A binder for this TonB C-terminal domain-containing protein from Capnocytophaga faces a mixed surface: strands whose backbones can form hydrogen bonds, greasy side chains that need covering, and charged groups that are costly to take out of water. The binder here is a nanobody, numbered sequentially rather than by an antibody scheme.

Target sequence: MFMKNLLFIIALSIISFQDFYAQETSDLASKEKEEKVYDETRPLDSFVLFTSCENVSRKEQEQCFKRNLDRIVETHFKYPEEAAKSKIQGRVNVTFRINTDGSITILDIYTRHKEFEYEARRIFSFIPKLIPARQDGKKVPLTFTYPIIFKL

Starting nanobody: QVQLVESGGGLVQAGDSLRLSCAASGLDFRKYVMGWFRQAPGREREFVASITYDGSPRYGTDSVKGRFAISRDNAKNTMYLQMNSLKPEDTAVYYCAARRDRPGGISRMYWGQGTQVTVSS

The two are predicted to dock like this:
Amino acid sequence: MFMKNLLFIIALSIISFQDFYAQETSDLASKEKEEKVYDETRPLDSFVLFTSCENVSRKEQEQCFKRNLDRIVETHFKYPEEAAKSKIQGRVNVTFRINTDGSITILDIYTRHKEFEYEARRIFSFIPKLIPARQDGKKVPLTFTYPIIFKL
Amino acid sequence: QVQLVESGGGLVQAGDSLRLSCAASGLDFRKYVMGWFRQAPGREREFVASITYDGSPRYGTDSVKGRFAISRDNAKNTMYLQMNSLKPEDTAVYYCAARRDRPGGISRMYWGQGTQVTVSS
Repeated sequence: MFMKNLLFIIALSIISFQDFYAQETSDLASKEKEEKVYDETRPLDSFVLFTSCENVSRKEQEQCFKRNLDRIVETHFKYPEEAAKSKIQGRVNVTFRINTDGSITILDIYTRHKEFEYEARRIFSFIPKLIPARQDGKKVPLTFTYPIIFKL
Repeated sequence: QVQLVESGGGLVQAGDSLRLSCAASGLDFRKYVMGWFRQAPGREREFVASITYDGSPRYGTDSVKGRFAISRDNAKNTMYLQMNSLKPEDTAVYYCAARRDRPGGISRMYWGQGTQVTVSS
């Protein structure tokens, strides 16, 4: 009785692990396929949008996105105290992807001064979930590089 | 229309070398920072290397630095990644990327379709 129950529990655990692994692998493959579906050579139906940009015309969408992103960065910008005391200045390039669910993934932060990396991540944490771009009726990811300038 | 086309991927043994190429069209190549990203199964896309218009390279991790060498031929609108001493952990789809080098402004990043690199032990 006990030995049978133990073997059954182990078999169920193995099956559950295989199902979990298969699910995880399928999700990652789907994400990779979505990124490959986006065609840089074809126009978008709609751009990435903040909610405040939902009703602007297609040709205004990119500018509306840029203005709202610039506003978030400007509103939350704080010069790191130690960098300011040391008169360290520089540029931080944040490479980020807006996913098909509207979430943001940071792919790279480039700066010559590590002091600015933490501030760049903090600023980007204030960006809300966005409305993803669409191409041919499908949500598609877009990737951008945003420069944050630390100048005294 | 920006187009980036990767080539040179394939199946190799650990310790082998590969050279990836990215041919660019529909852009003024001189005004673009070119780069390579890679994505392994189960992982997020990660930065590998980039190169400015004037040929100044940048590498993502210490394990890539010293094994990989990025270069560009501005006359041919082509970027390269020489990958030496390949390891199974280098197995990924490698994506060519391009962005405008515009101070003070956001820029969209353009992607190629990717090329598979598989390194078997």

All structures and effects described are computed from models of the interface, not measured. Each step alters the incumbent, the best design so far.

## Step 1: Arg58Lys and Asp101Tyr

In the nanobody's CDR2, Arg58 forms a salt bridge with target Asp108 and rests against target Tyr110, while Asp101 in CDR3 has no steady partner. Against the incumbent, the double variant loses heavily on predicted affinity. It has no reliable pose, and either swap could be responsible.

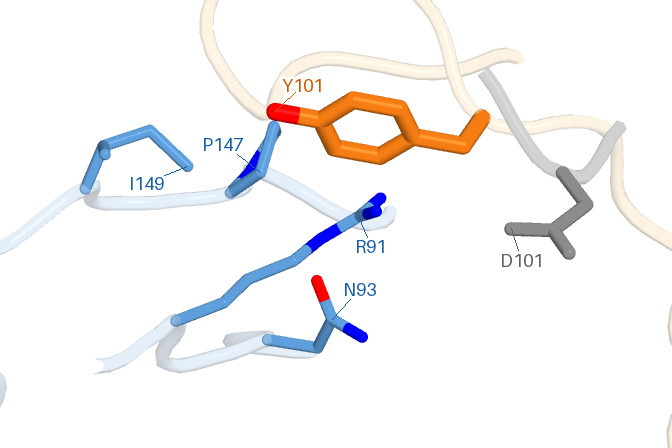
Asp101Tyr overlaid on the earlier pose near target Arg91 and Pro147, with the old side chain gray, the new one orange and target residues blue. These views use one predicted model apiece and draw its polar contacts as dashes; the text follows the consensus of the predictions, so the two can differ.

## Step 2: Ile106Tyr

Ile106 in CDR3 nestles among target Phe65 and Lys66, on a helix, and Phe144 and Tyr146, on a strand. Where this swap is made, predicted affinity falls sharply. No dependable pose emerges, possibly because tyrosine is too bulky and polar for this largely hydrophobic pocket.

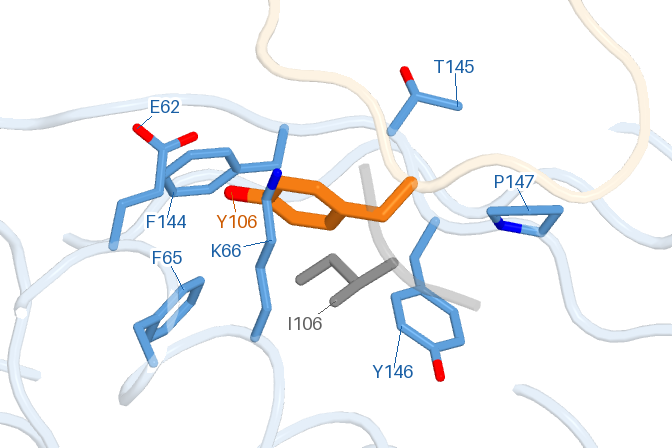
Ile106Tyr with target Phe65, Lys66, Phe144 and Tyr146.

## Step 3: Ser107Gly

Ser107 in CDR3 hydrogen-bonds to target Thr145, backbone to backbone. The computed verdict on Ser107Gly is greatly reduced binding. That bond survives and the binder's Ile106 also reaches target Leu69, so contacts do not explain the loss. Glycine may make the segment too flexible.

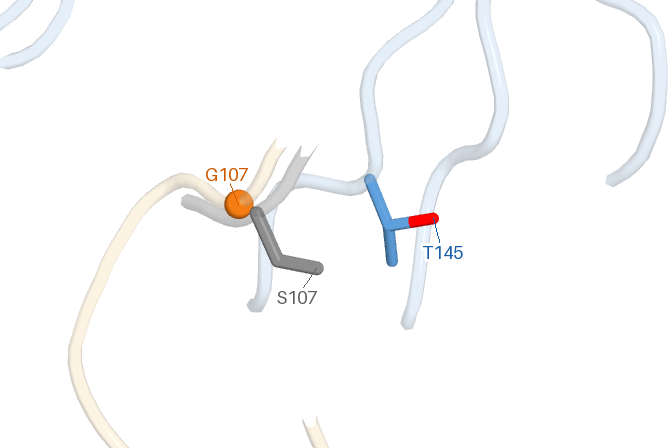
Ser107Gly beside target Thr145.

## Step 4: Pro103Thr and Gly105Tyr

In CDR3, Pro103 grazes target Arg91, and Gly105 lies lightly against target Thr145 and Pro147. This variant trails the incumbent badly on predicted affinity and cannot be placed with confidence. Proline and glycine often shape turns, so either swap might distort the loop.

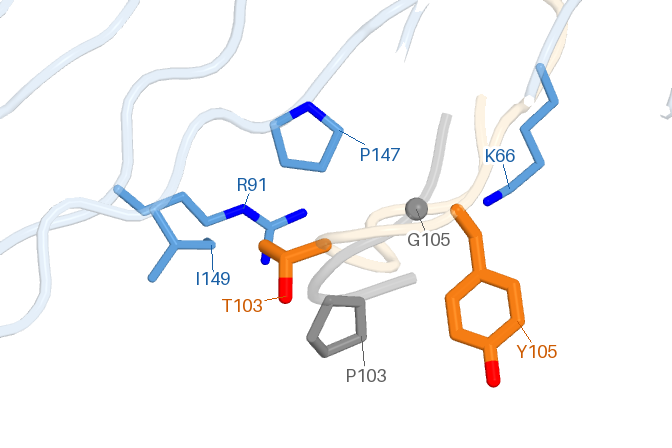
Pro103Thr and Gly105Tyr overlaid on the earlier pose near target Arg91 and Pro147.

## Step 5: Arg58Met

This swap replaces the arginine that meets target Asp108 and Tyr110. With methionine there, modelled affinity drops steeply, and the pose becomes uncertain. Methionine is long but cannot form the salt bridge, which probably helps anchor CDR2.

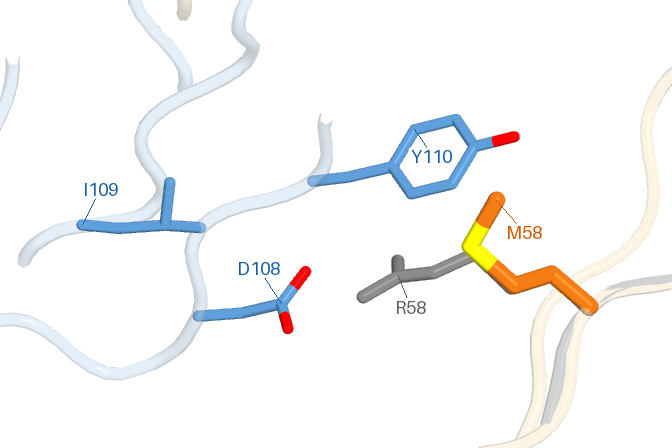
Arg58Met overlaid on the earlier pose beside target Asp108 and Tyr110.

## Step 6: Arg99Tyr and Tyr110Asn

In CDR3, Arg99 leans on target Thr145, and the binder's Tyr110 on target Glu40. The predicted verdict is improved binding, and the variant becomes the incumbent. Tyr99 keeps the threonine contact, while Asn110 only brushes the glutamate. A neutral side chain may suit the uncharged threonine better, but the two swaps cannot be separated here.

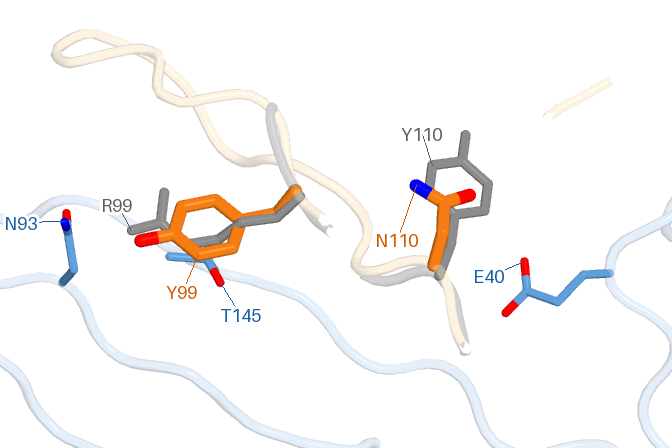
Arg99Tyr and Tyr110Asn with target Thr145 and Glu40.

## Step 7: Tyr99His and Arg102Leu

Tyr99 contacts target Thr145, and Arg102 in CDR3 skims target Arg91 and Pro147. Against the incumbent, this variant roughly ties on predicted affinity and is not kept. His99 holds the threonine contact, and Leu102 has no lasting partner. The binder's Met109 loses target Thr95 and its Trp111 loses a hydrogen bond to target Thr143, with little apparent net cost.

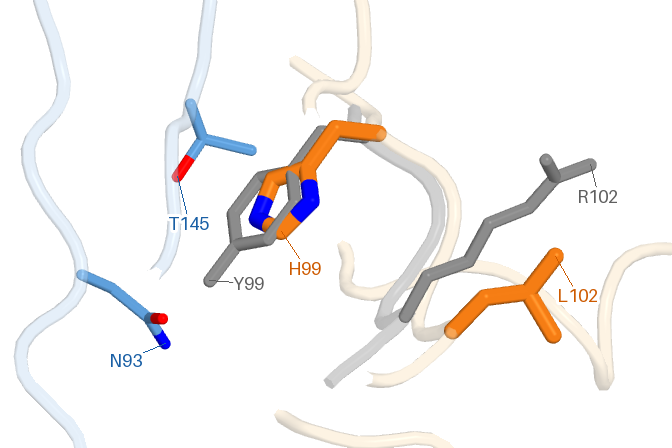
Tyr99His and Arg102Leu with target Asn93 and Thr145.

## Step 8: Ile106His

In the incumbent, Ile106 touches target Phe96 as well as Phe65, Lys66, Phe144 and Tyr146. Where histidine replaces it, predicted affinity plunges, and no credible pose is found. As with tyrosine, a flat ring bearing polar atoms seems a poor substitute for a branched hydrocarbon.

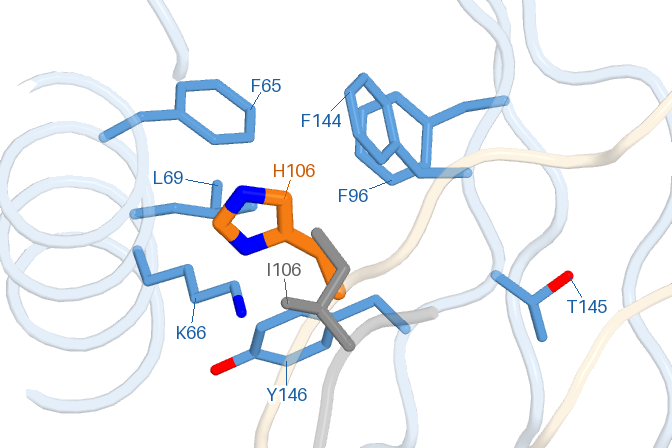
Ile106His overlaid on the earlier pose among target Phe65, Phe96, Phe144 and Tyr146.

## Step 9: Met109Val

Met109 in CDR3 touches target Thr95 and Thr143 and pairs with the latter's backbone. The modelled verdict on Met109Val is improved binding, making this the new incumbent. Valine keeps both interactions with Thr143 and trades Thr95 for target Phe144. Being beta-branched, it favors an extended backbone, which may steady the pairing with the target strand.

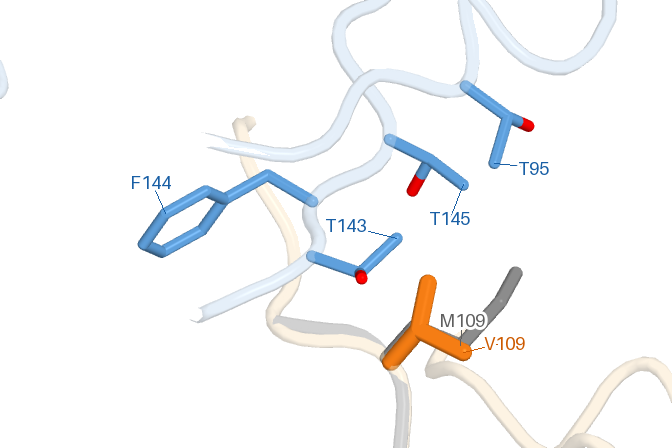
Met109Val with target Thr95, Thr143 and Phe144.

## Step 10: Asp101Leu and Ile106Val

Asp101 now forms a salt bridge with target Arg91, and Ile106 occupies the hydrophobic pocket. The variant falls far behind the incumbent on predicted affinity, with no trustworthy pose. Leucine cannot make the bridge and valine may underfill the pocket, so either swap could account for the loss.

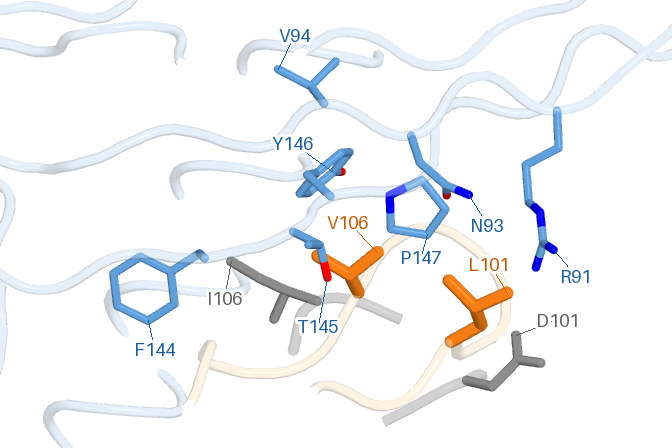
Asp101Leu and Ile106Val overlaid on the earlier pose near target Arg91, Phe144 and Tyr146.

## Step 11: Tyr99His and Asn110His

Tyr99 sits against target Thr145, while Asn110 makes only glancing contact with target Glu40. Where both swaps are made, predicted affinity climbs, and the variant takes over as incumbent. His99 retains the threonine contact, and His110 hydrogen-bonds to Glu40. Elsewhere, the binder's Ser107 adds a hydrogen bond to Thr145, its Asp101 loses the bridge to target Arg91, and its Arg102 approaches that like charge. The bond to Glu40 is a plausible source of the gain, though neither swap is isolated.

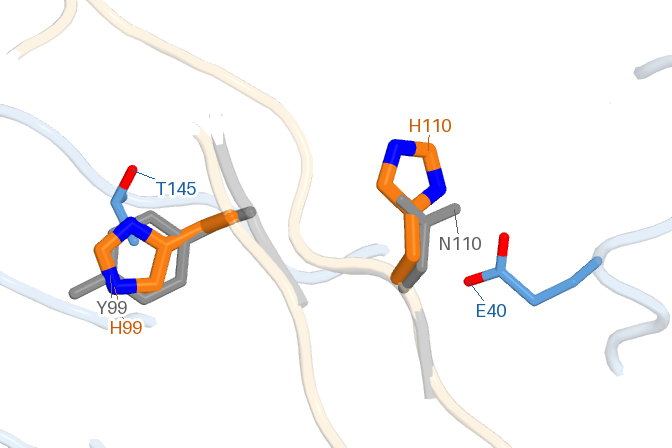
Tyr99His and Asn110His with target Thr145 and Glu40.

## Step 12: His99Arg

His99 lies against target Thr145, and this swap restores the starting residue. The computed verdict is reduced binding. Arginine still touches the threonine, but the extra bond from the binder's Ser107 disappears, as does the close approach of its Arg102 to target Arg91. A ring may fit here better than a long, charged chain, consistent with step 6.

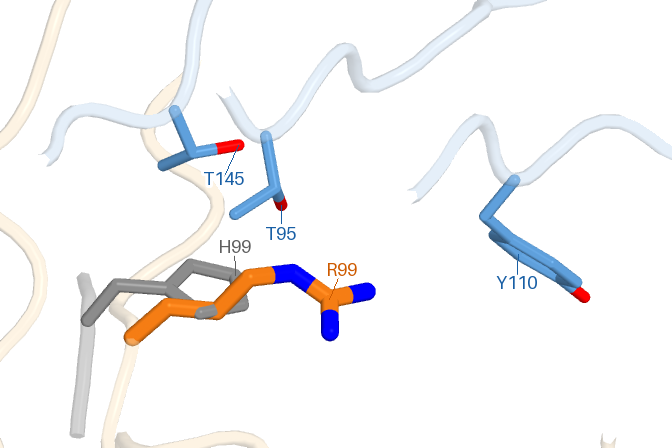
His99Arg with target Thr95, Tyr110 and Thr145.

## Step 13: Arg102Thr and Ser107Thr

Arg102 is near target Arg91, and Ser107 bonds to target Thr145 through the backbone and through the extra hydrogen bond. On predicted affinity the variant is about level with the incumbent, which stays. Thr102 grazes target Arg91 and Pro147, Thr107 keeps only the backbone bond, and the binder's Asp101 regains its salt bridge. Better charge pairing may offset the lost bond.

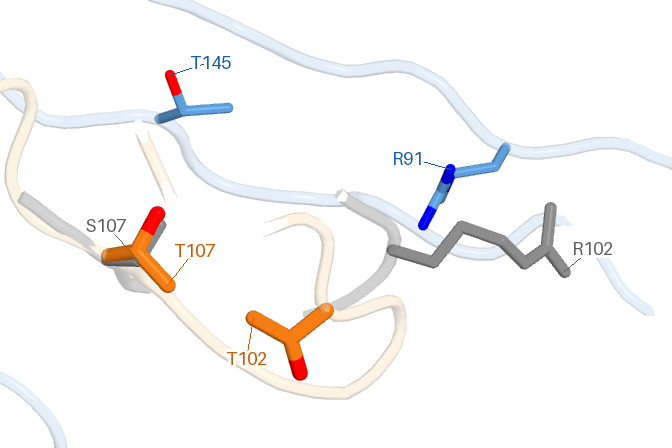
Arg102Thr and Ser107Thr with target Arg91 and Thr145.

## Step 14: Tyr53Trp and Arg102Lys

Tyr53 in CDR2 has no consistent target contact, and Arg102 is close to target Arg91. With these swaps, modelled affinity is essentially preserved, and the incumbent stands. Trp53 also finds no partner, Lys102 just reaches target Arg91 and Pro147, and the binder's Ser107 loses its extra bond. Both swapped positions appear peripheral.

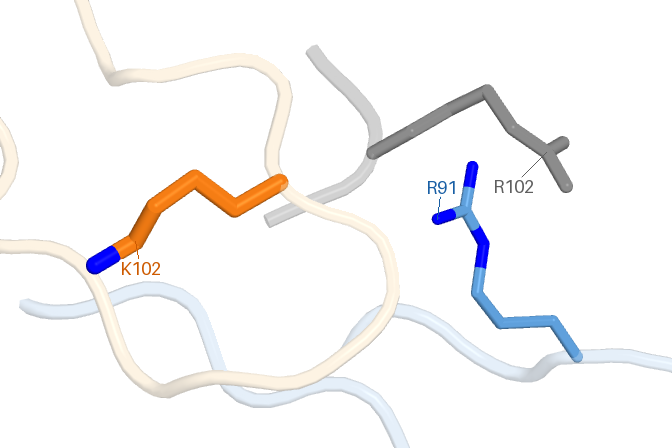
Arg102Lys beside target Arg91.

## Step 15: Arg58Lys

Arg58 still bridges to target Asp108 and lies against target Tyr110. The predicted verdict on this swap alone is much weaker binding. Lysine keeps the tyrosine contact but loses the salt bridge, and the binder's Ser107 and Arg102 contacts lapse as in step 12. Together with the methionine result, this suggests that neither charge nor length suffices: the aspartate seems to need arginine's reach and forked guanidinium group.

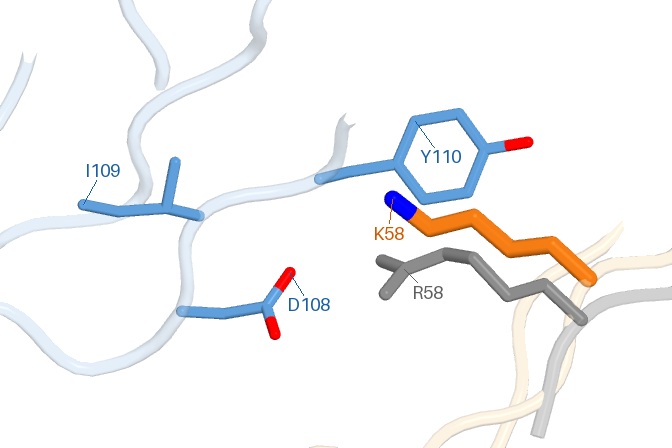
Arg58Lys beside target Asp108 and Tyr110.

## Step 16: Arg108Pro and Val109Ile

In CDR3, Arg108 hydrogen-bonds to target Tyr38 and rests on target Phe144, while Val109 pairs with target Thr143 and touches Phe144. Against the incumbent, the variant loses heavily on predicted affinity and has no reliable pose. Proline removes arginine's bonding group and may disrupt the extended backbone, but a contribution from isoleucine cannot be excluded.

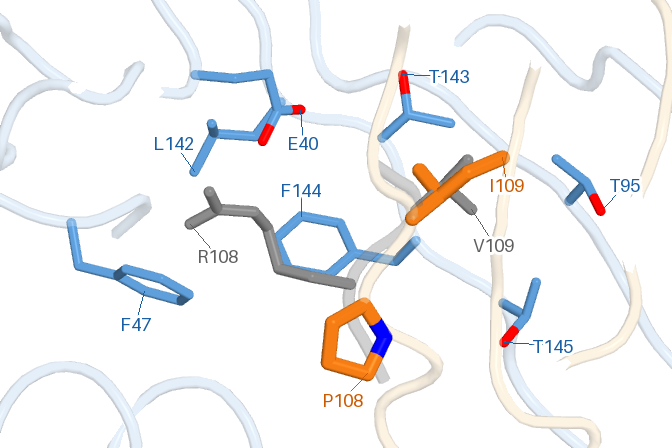
Arg108Pro and Val109Ile overlaid on the earlier pose near target Thr143 and Phe144.

## The resulting design

The best design comes from step 11 and differs from the start by Arg99His, Met109Val and Tyr110His. Its interface is confidently modelled, and it is predicted to bind far better than the starting nanobody.

Final sequence: QVQLVESGGGLVQAGDSLRLSCAASGLDFRKYVMGWFRQAPGREREFVASITYDGSPRYGTDSVKGRFAISRDNAKNTMYLQMNSLKPEDTAVYYCAAHRDRPGGISRVHWGQGTQVTVSS

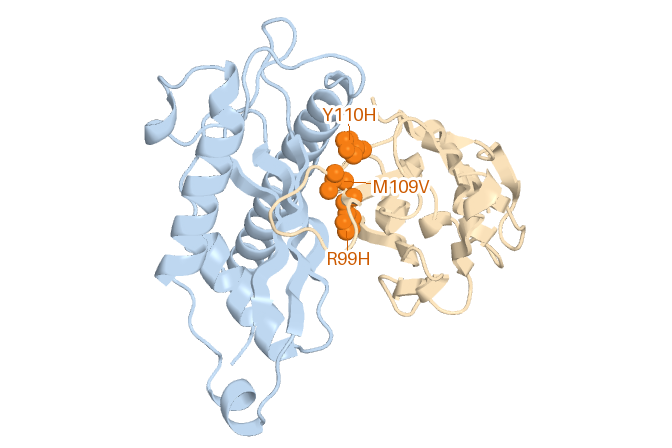
The final complex, with the target pale blue, the binder pale orange and side chains that differ from the start as orange spheres.

The predictions favor a CDR3 that runs along the target strand, pairing the backbones of binder residues 107 and 109 with target Thr145 and Thr143. Valine does better than methionine at 109, and 107 appears to accept serine or threonine. Isoleucine is preferred at 106, in the pocket around target Phe65, Phe144 and Tyr146, and arginine at 58, opposite target Asp108. Histidine outperforms arginine at 99, and a hydrogen-bond donor at 110 plausibly suits target Glu40. The binder's Arg108 and its framework residues Glu44, Phe47 and Trp111 also support the interface, though none is varied alone, while positions 53 and 102 look tolerant.

The models argue against polar rings at 106, glycine at 107, and lysine or methionine at 58. On evidence from paired swaps only, they also discourage proline at 108, valine at 106, and changes to the binder's Pro103 and Gly105.